The binder covered a largely helical face of a DUF4180 domain-containing protein from Labedella, where leucine, phenylalanine and several alanines lay among polar and acidic side chains. All structures and binding outcomes here were computed, and none was measured experimentally.

Target sequence: MESITYGENTVLLVDELGGALSTPDDATTLLEAAFSEHATVVAVPVGRFDPLFFDLSTGFAGEFLQKFVTYRIAIAIVGDISETIAGSAALSAFVVESNRGAHVWFVPDVSAIESLVGRLDPR

Starting minibinder, 76 residues: SPRLEAIRKLKNIIVEELAKLVGQYGLTQAKVKVLAKVENGIKENGIDATAEPEIVEIALEAISQVSEAYEEYQSQ

Predicted structure:
């Protein structure tokens, strides 16, 4: 995994290729890598997730994402989800609300993260 | 008006449920659980998809209210 630094913020870039992130416990592996790299943000390509991540009723997204928030590491989900959110008003609402904050971001590409890291607390 | 009162009652129900879930699961998991419950309730009651955005918007307002209160509490 590679990283990008914006001031005091290091963004850990999860590879596009690899095993599917299919359980909330897969968040632990990413968080361990983030702590090792002193990352404040983990950027995950949308294609790395099992499609059930985007079905909010499975509880997968909620439990997975809450682990990042609990450890005060932001997560950016990178890629085009326009077709996926078109099928669910609940998912669309979650995306809109998340993007207003400083914990979970749904962005079209990695470059969008640069403008978002200013929302993170210093430390 | 009866419609505004119904919207306010629904929002208050969602706020109360969300606040309970935040204490149990944390803010992000609570948001997901509430939105999933709203979506399932719409489907189970046969509500037209054109009405779904309005109900989801009420849930968003409730989520925003609780999120703002949570952030203010943590800043003290």
């Amino acid at each position: 995994m590679e990283s990008i630094t914006y001031g005091e913020n290091t963004v850990l870039l999860v590879d596009e290729l690899g095993g599917a992130l299919s359980t909330p416990d897969d968040a632990t592996t990413l968080l361990e890598a983030a702590f090792s790299e002193h990352a404040t943000v983990v950027a995950v390509p949308v294609g790395r997730f099992d499609p059930l991540f985007f079905d909010l009723s499975t509880g997968f997204a909620g439990e997975f994402l809450q682990k990042f928030v609990t450890y005060r590491i932001a997560i950016a989900i990178v890629g085009d989800i326009s077709e996926t959110i078109a099928g669910s008003a609940a998912l669309s609402a979650f995306v809109v609300e998340s993007n207003r904050g400083a914990h979970v971001w749904f962005v079209p590409d990695v470059s969008a993260i640069e403008s978002l890291v200013g929302r993170l607390d210093p430390r | 008006s009866p419609r505004l009162e119904a919207i306010r009652k629904l929002k208050n129900i969602i706020v109360e449920e969300l606040a309970k879930l935040v204490g149990q699961y944390g803010l992000t998991q609570a948001k997901v659980k509430v939105l999933a419950k709203v979506e399932n309730g719409i489907k189970e009651n046969g509500i037209d998809a054109t009405a779904e955005p309005e109900i989801v918007e009420i849930a968003l307002e409730a989520i925003s209210q609780v999120s703002e209160a949570y952030e203010e509490y943590q800043s003290q």

The binder's second helix ran from the target's Gln66, across Phe94 and Leu56, to the loop at Ser88. Its third helix followed the target helix bearing Ala89, Ala93 and Glu97.

The first variant changed the binder's threonine 28 to asparagine and glutamate 39 to histidine. Thr28 had rested on the target's Leu65, Gln66 and Phe94, while Glu39 hydrogen-bonded to Ser88 and touched Ala90. The pair was predicted to compromise binding severely. No reliable pose emerged, and neither mutation could be blamed individually.

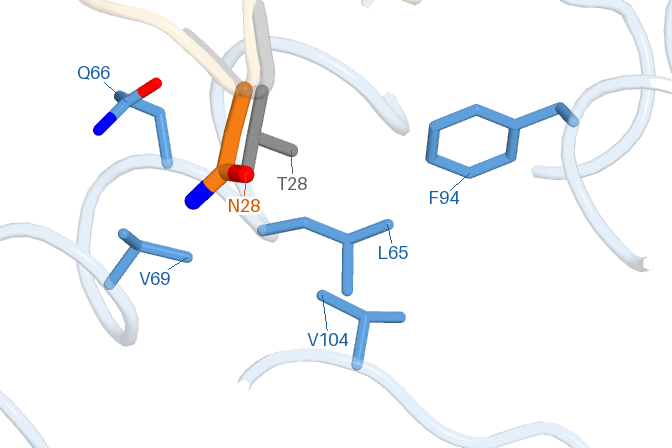
Threonine 28 to asparagine, overlaid on the earlier pose near Leu65, Gln66 and Phe94, with the old side chain gray, the new one orange and target residues blue. Only one of the repeated predictions is pictured each time, with dashes for its possible hydrogen bonds; the text goes by what most predictions agree on, which may be fewer bonds.

Next came asparagine 40 to lysine, at a second-helix position with no lasting target contact. With this mutation, the binder was predicted to bind about as tightly as the parent sequence, the best design to that point. Lysine found no steady partner either, which probably explained the indifference.

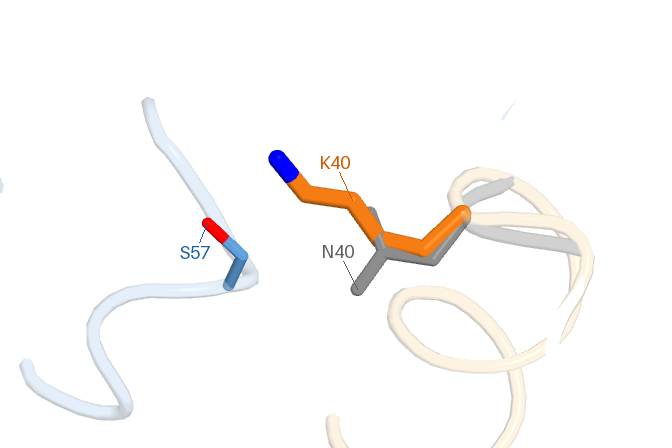
Asparagine 40 to lysine, with the target's Ser57.

Lysine 31 to arginine was paired with glutamate 52 to arginine. Lys31 had lain against the target's Phe94 and formed a salt bridge with Glu97; Glu52, in a binder loop, had touched Ala89. The variant was expected to underperform the parent sequence. Arg31 kept Phe94 but lost the salt bridge, Arg52 made no stable contact, and the binder's Ser67 lost its hydrogen bond to Glu97. Weaker pairing with Glu97 may have contributed.

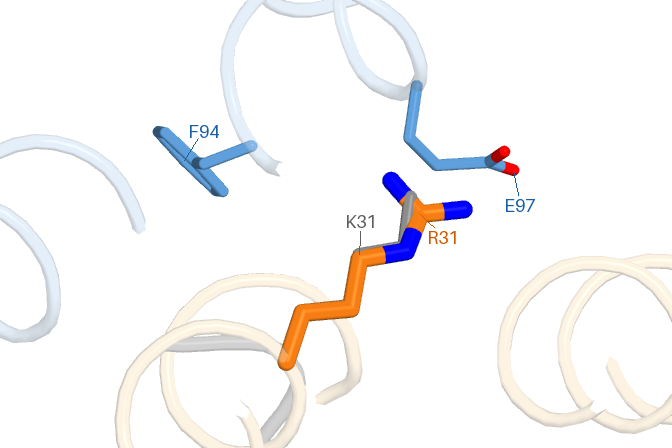
Lysine 31 to arginine, with the target's Phe94 and Glu97.

Another variant combined glutamine 29 to glutamate with leucine 60 to isoleucine. Gln29 had contacted the target's Gly62, Glu63 and Gln66, and Leu60, on the third helix, Ala93 and Glu97. Together they improved predicted binding, and both entered the parent sequence. Glu29 kept the same neighbors despite the like charge of Glu63, while Ile60 exchanged Glu97 for the nonpolar Val96. The binder's Glu39 also gained hydrogen bonds to the backbone of Ala89 and Ala90. The fit may have become snugger, but the credit could not be divided.

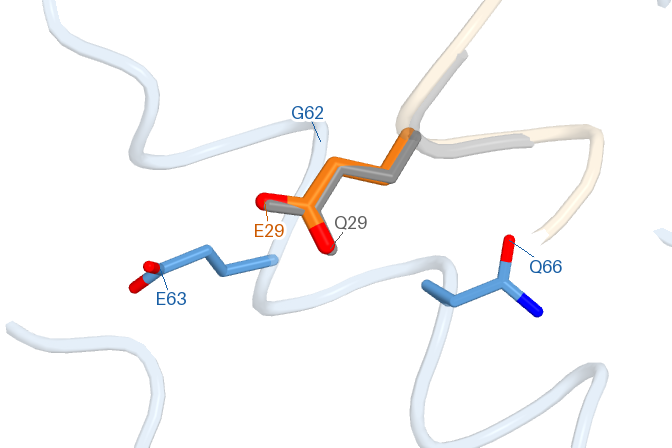
Glutamine 29 to glutamate, with the target's Gly62, Glu63 and Gln66.

Valine 32 to arginine replaced a side chain nestled among the target's Leu56, Gly62 and Phe94. With arginine there, the binder was predicted to bind far less tightly. Arg32 hydrogen-bonded to the Leu56 backbone and reached Gly59, but no longer met Phe94. A long, charged side chain seemed a poor substitute in this hydrophobic spot.

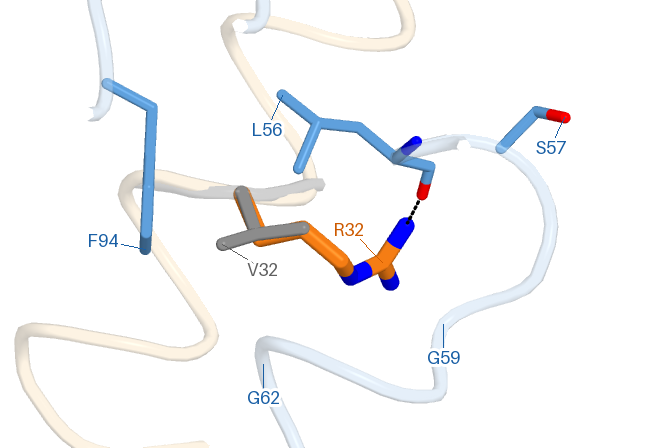
Valine 32 to arginine, with the target's Leu56, Gly59, Gly62 and Phe94.

Glutamate 39 to alanine removed the carboxylate from a residue bonded to the target's Ser88 and the backbone of Ala89 and Ala90. The variant fell behind the parent sequence in predicted binding. Alanine only grazed Ala90. Glutamate had probably been capping the start of that target helix, where exposed backbone amides welcome a negative charge.

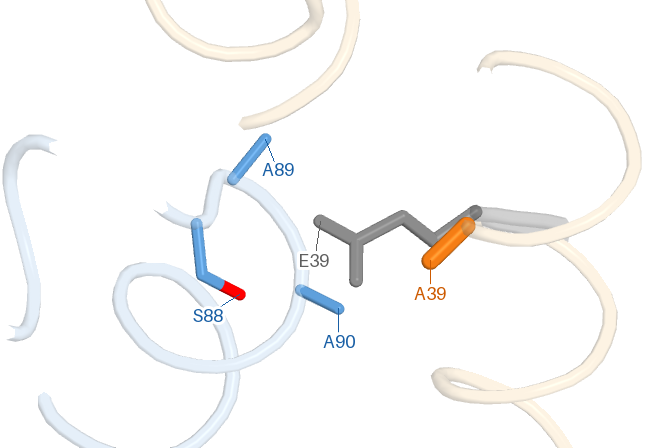
Glutamate 39 to alanine, with the target's Ser88, Ala89 and Ala90.

Alanine 36 to phenylalanine altered a second-helix residue lying against the target's Leu56 and Ser57. The mutation was predicted to damage binding badly. Phe36 touched the same residues, so the contacts alone offered no explanation, though the space may have been too tight for a ring.

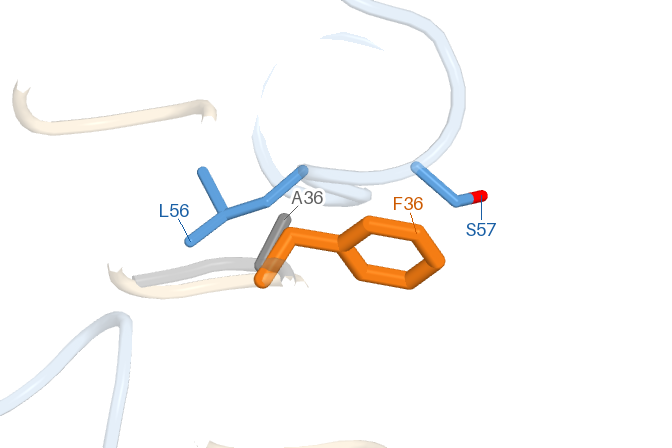
Alanine 36 to phenylalanine, with the target's Leu56 and Ser57.

Leucine 35 to phenylalanine changed the neighboring residue, which had sat on the target's Ala90, Ala93 and Phe94. This binder was predicted to bind less tightly. The ring traded Ala90 for Glu97, and the binder's Thr28 and Lys31 both lost contact with Phe94, suggesting that the extra bulk disturbed the surrounding packing.

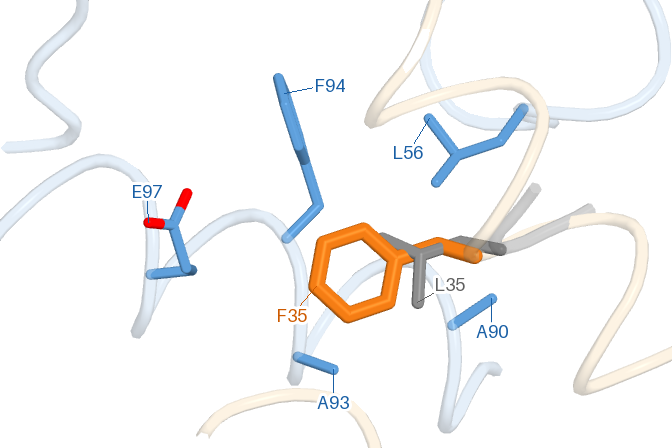
Leucine 35 to phenylalanine, with the target's Ala90, Ala93, Phe94 and Glu97.

On the third helix, isoleucine 60 to phenylalanine accompanied isoleucine 63 to arginine. Ile60 had touched the target's Ala93 and Val96, and Ile63 its Glu97. The variant was expected to fall far short of the parent sequence. Phe60 spread over Ala89, Ala90 and Ala93, and Arg63 formed a salt bridge with Glu97. However, the binder's Thr28 and Lys31 left Phe94, and Glu39 lost its bond to Ser88. The new contacts apparently came at the expense of more valuable ones.

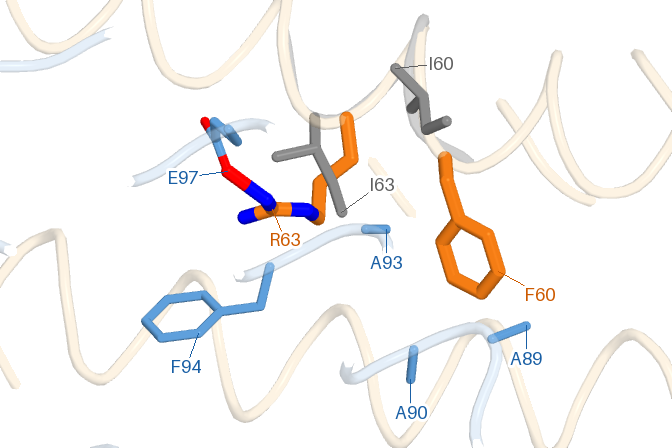
Isoleucine 60 to phenylalanine and isoleucine 63 to arginine, with the old binder overlaid on the new pose near the target's Ala89, Ala90, Ala93 and Glu97.

Alanine 59 to phenylalanine enlarged a third-helix residue that had only brushed the target's Ala93. It boosted predicted binding greatly and joined the parent sequence. The ring covered Ala89, Ala90 and Ala93, while the binder's Glu39 added packing against Ser88. Those small alanines probably left a shallow hydrophobic space that a ring could fill from this position without displacing anything.

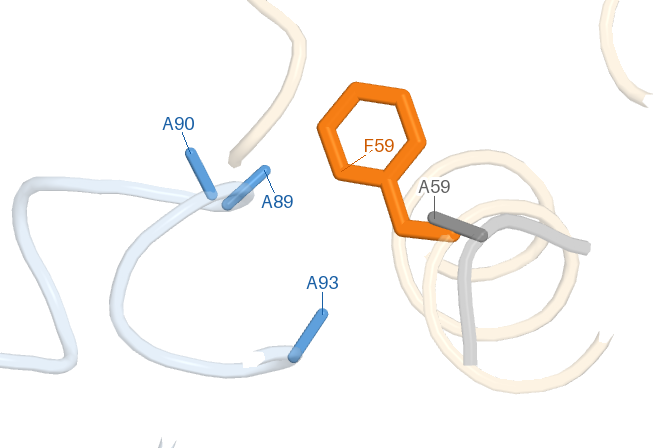
Alanine 59 to phenylalanine, with the target's Ala89, Ala90 and Ala93.

Glutamate 39 to serine revisited the residue hydrogen-bonded to the target's Ser88, Ala89 and Ala90. With serine, modelled binding was weaker. Like alanine, it scarcely reached Ala90 and made none of those bonds, so the site seemed to need glutamate's length, its charge or both.

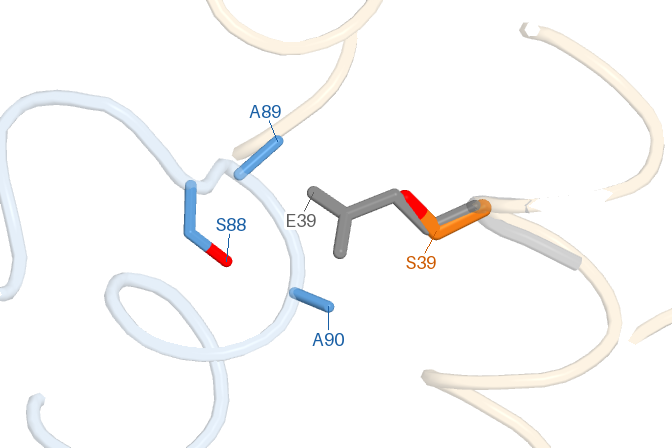
Glutamate 39 to serine, with the target's Ser88, Ala89 and Ala90.

Threonine 28 to isoleucine came with alanine 49 to proline. Thr28 had contacted the target's Leu65, Gln66, Val69 and Phe94, while Ala49, in a loop, skimmed Ala89. The variant was predicted to track the parent sequence closely. Ile28, branched like threonine, kept those contacts and the backbone hydrogen bond to Gln66, and Pro49 stayed peripheral. The threonine hydroxyl appeared dispensable.

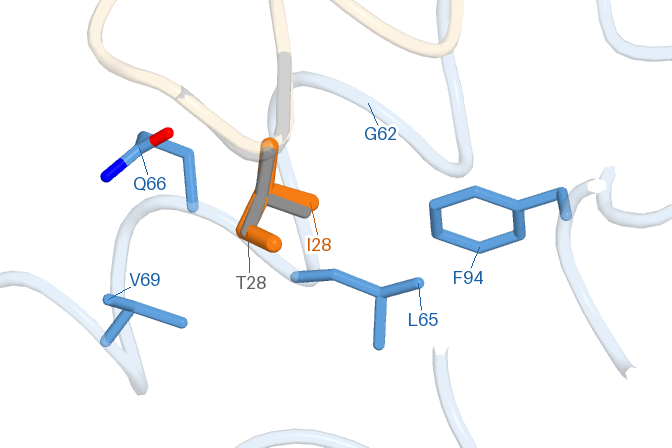
Threonine 28 to isoleucine, with the target's Leu65, Gln66, Val69 and Phe94.

Phenylalanine 59 to alanine and isoleucine 60 to leucine restored the starting residues at positions that covered the target's Ala89, Ala90, Ala93 and Val96. Predicted binding dropped sharply. Ala59 made no lasting contact, Leu60 returned to Ala93 and Glu97, and the binder's Leu35 lost Ala90. Given the earlier effect of Phe59 alone, the missing ring was the likely cause.

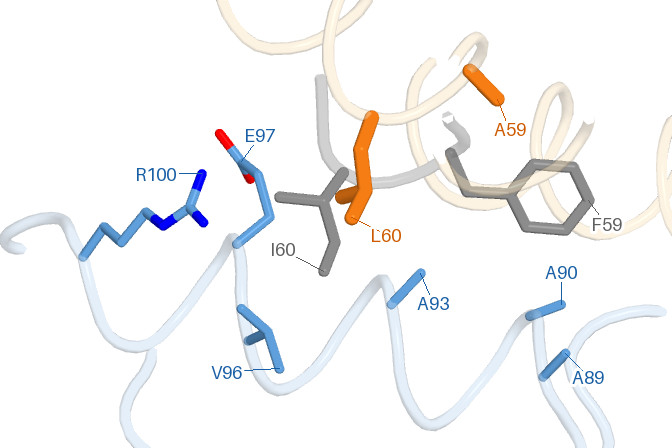
Phenylalanine 59 to alanine and isoleucine 60 to leucine, with the target's Ala89, Ala90, Ala93, Val96 and Glu97.

Threonine 28 to isoleucine was then combined with isoleucine 63 to leucine, at positions facing the target's Leu65 and Phe94 patch and its Glu97, respectively. The binder was predicted to hold on about as tightly as before. Both replacements kept their predecessors' contacts, as might be expected of side chains of similar size.

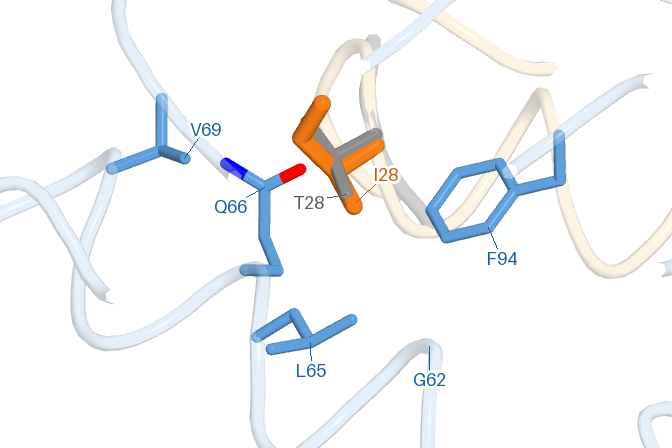
Threonine 28 to isoleucine, with the target's Leu65, Gln66, Val69 and Phe94.

Isoleucine 60 to leucine, made alone, changed the residue resting on the target's Ala93 and Val96. This variant was expected to keep pace with the parent sequence. Leu60 lay against Val96, Glu97 and Arg100, so either isomer seemed adequate beside Phe59. That strengthened the case that losing the ring had caused the drop in the double reversion.

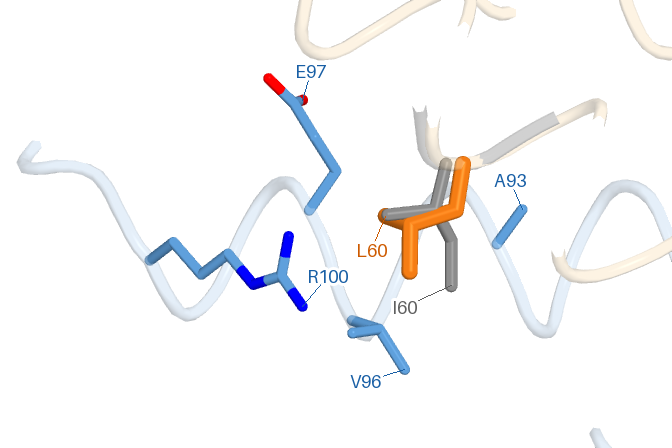
Isoleucine 60 to leucine, with the target's Ala93, Val96, Glu97 and Arg100.

Alanine 49 to proline was next joined to isoleucine 60 to leucine; the old residues had grazed the target's Ala89 and packed against Ala93 and Val96, respectively. The combination was neutral in the prediction. Leu60 again met Val96, Glu97 and Arg100, and the loop apparently accommodated proline at the rim of the interface.

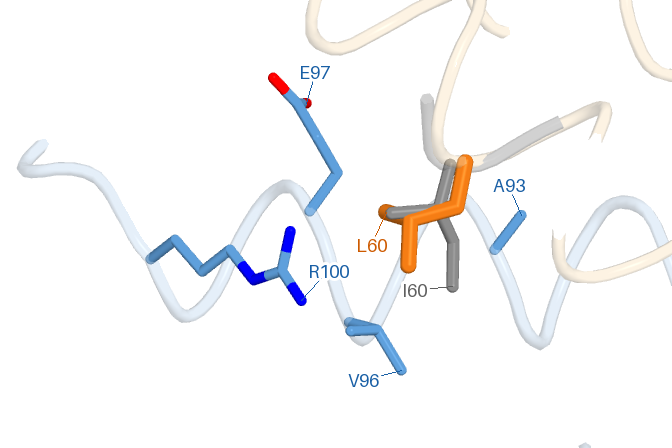
Isoleucine 60 to leucine, with the target's Ala93, Val96, Glu97 and Arg100.

The same positions, near the target's Ala89 and on Ala93 and Val96, then received alanine 49 to leucine and isoleucine 60 to proline. With these, the binder was predicted to bind much more weakly. Leu49 packed against Ala89 and Pro60 kept its partners, but the binder's Thr50 lost Gly87 and Ser88. Proline, lacking an amide hydrogen, may have strained the helix, or leucine may have displaced the loop.

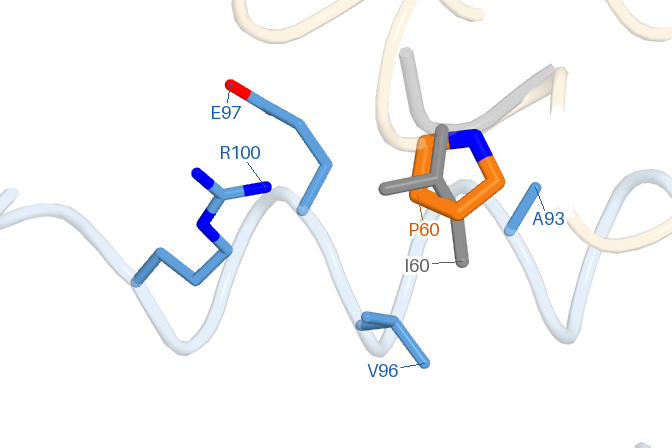
Isoleucine 60 to proline, with the target's Ala93 and Val96.

Glutamate 29 to leucine was tried with alanine 36 to proline. Glu29 had contacted the target's Gly62, Glu63 and Gln66, and Ala36 its Leu56 and Ser57. The variant was expected to trail the parent sequence by a wide margin. The pose shifted: Leu29 lay on Gln66 and Val69, Pro36 hardly touched the target, and the binder's Leu27 and Thr28 lost their backbone hydrogen bonds to Gln66. A proline within the second helix was a plausible cause, although it was not tested separately.

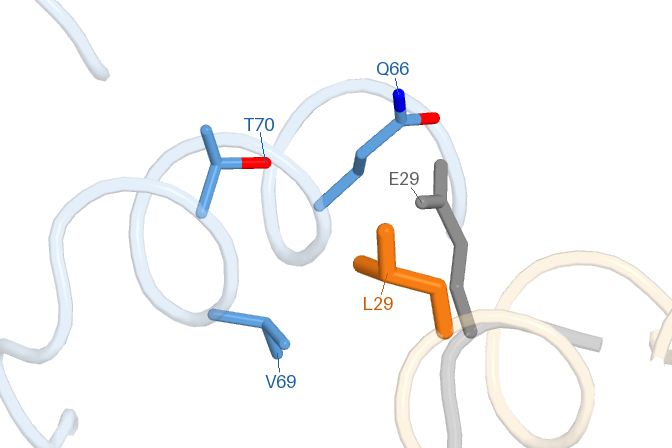
Glutamate 29 to leucine, with the old binder overlaid on the new pose near the target's Gln66, Val69 and Thr70.

Isoleucine 63 to leucine, on its own, altered the residue lying against the target's Glu97. Predicted binding was essentially unchanged. Leu63 kept that contact, and although the binder's Leu35 slipped off Phe94, either aliphatic side chain seemed to serve.

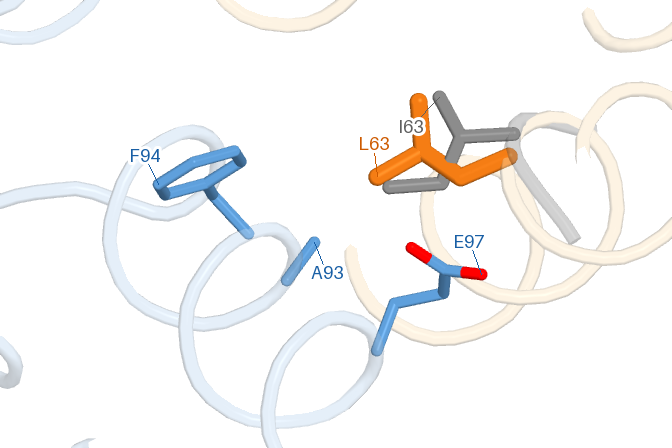
Isoleucine 63 to leucine, with the target's Ala93, Phe94 and Glu97.

The best design carried glutamine 29 to glutamate, alanine 59 to phenylalanine and leucine 60 to isoleucine. It had a confidently modelled interface and was predicted to bind far better than the starting binder.

Final sequence: SPRLEAIRKLKNIIVEELAKLVGQYGLTEAKVKVLAKVENGIKENGIDATAEPEIVEIFIEAISQVSEAYEEYQSQ

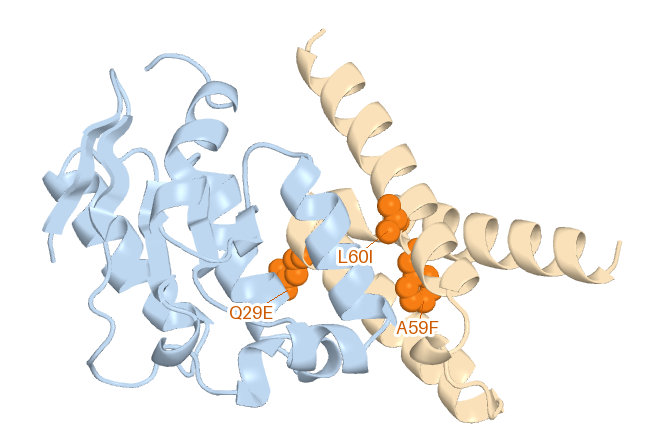
The final complex, with the target pale blue, the binder pale orange and side chains differing from the start as orange spheres.

Overall, the predictions favored an aromatic ring at binder position 59, over the target's Ala89, Ala90 and Ala93, and glutamate at 39, bonded to Ser88 and the adjoining backbone. Around the target's Leu56 and Phe94 they favored a close nonpolar fit: valine at 32, leucine at 35 and alanine at 36. The best design also kept backbone hydrogen bonds from positions 27 to 29 to Gln66, and paired Lys31 and Ser67 with Glu97. Threonine or isoleucine served at 28, and isoleucine or leucine at 60 and 63; Glu29 was never assessed alone. The predictions argued against arginine at 32, rings at 35 or 36 and short side chains at 39, and, less certainly because the mutations came in pairs, against added bulk at 60 and 63 or proline within either contacting helix.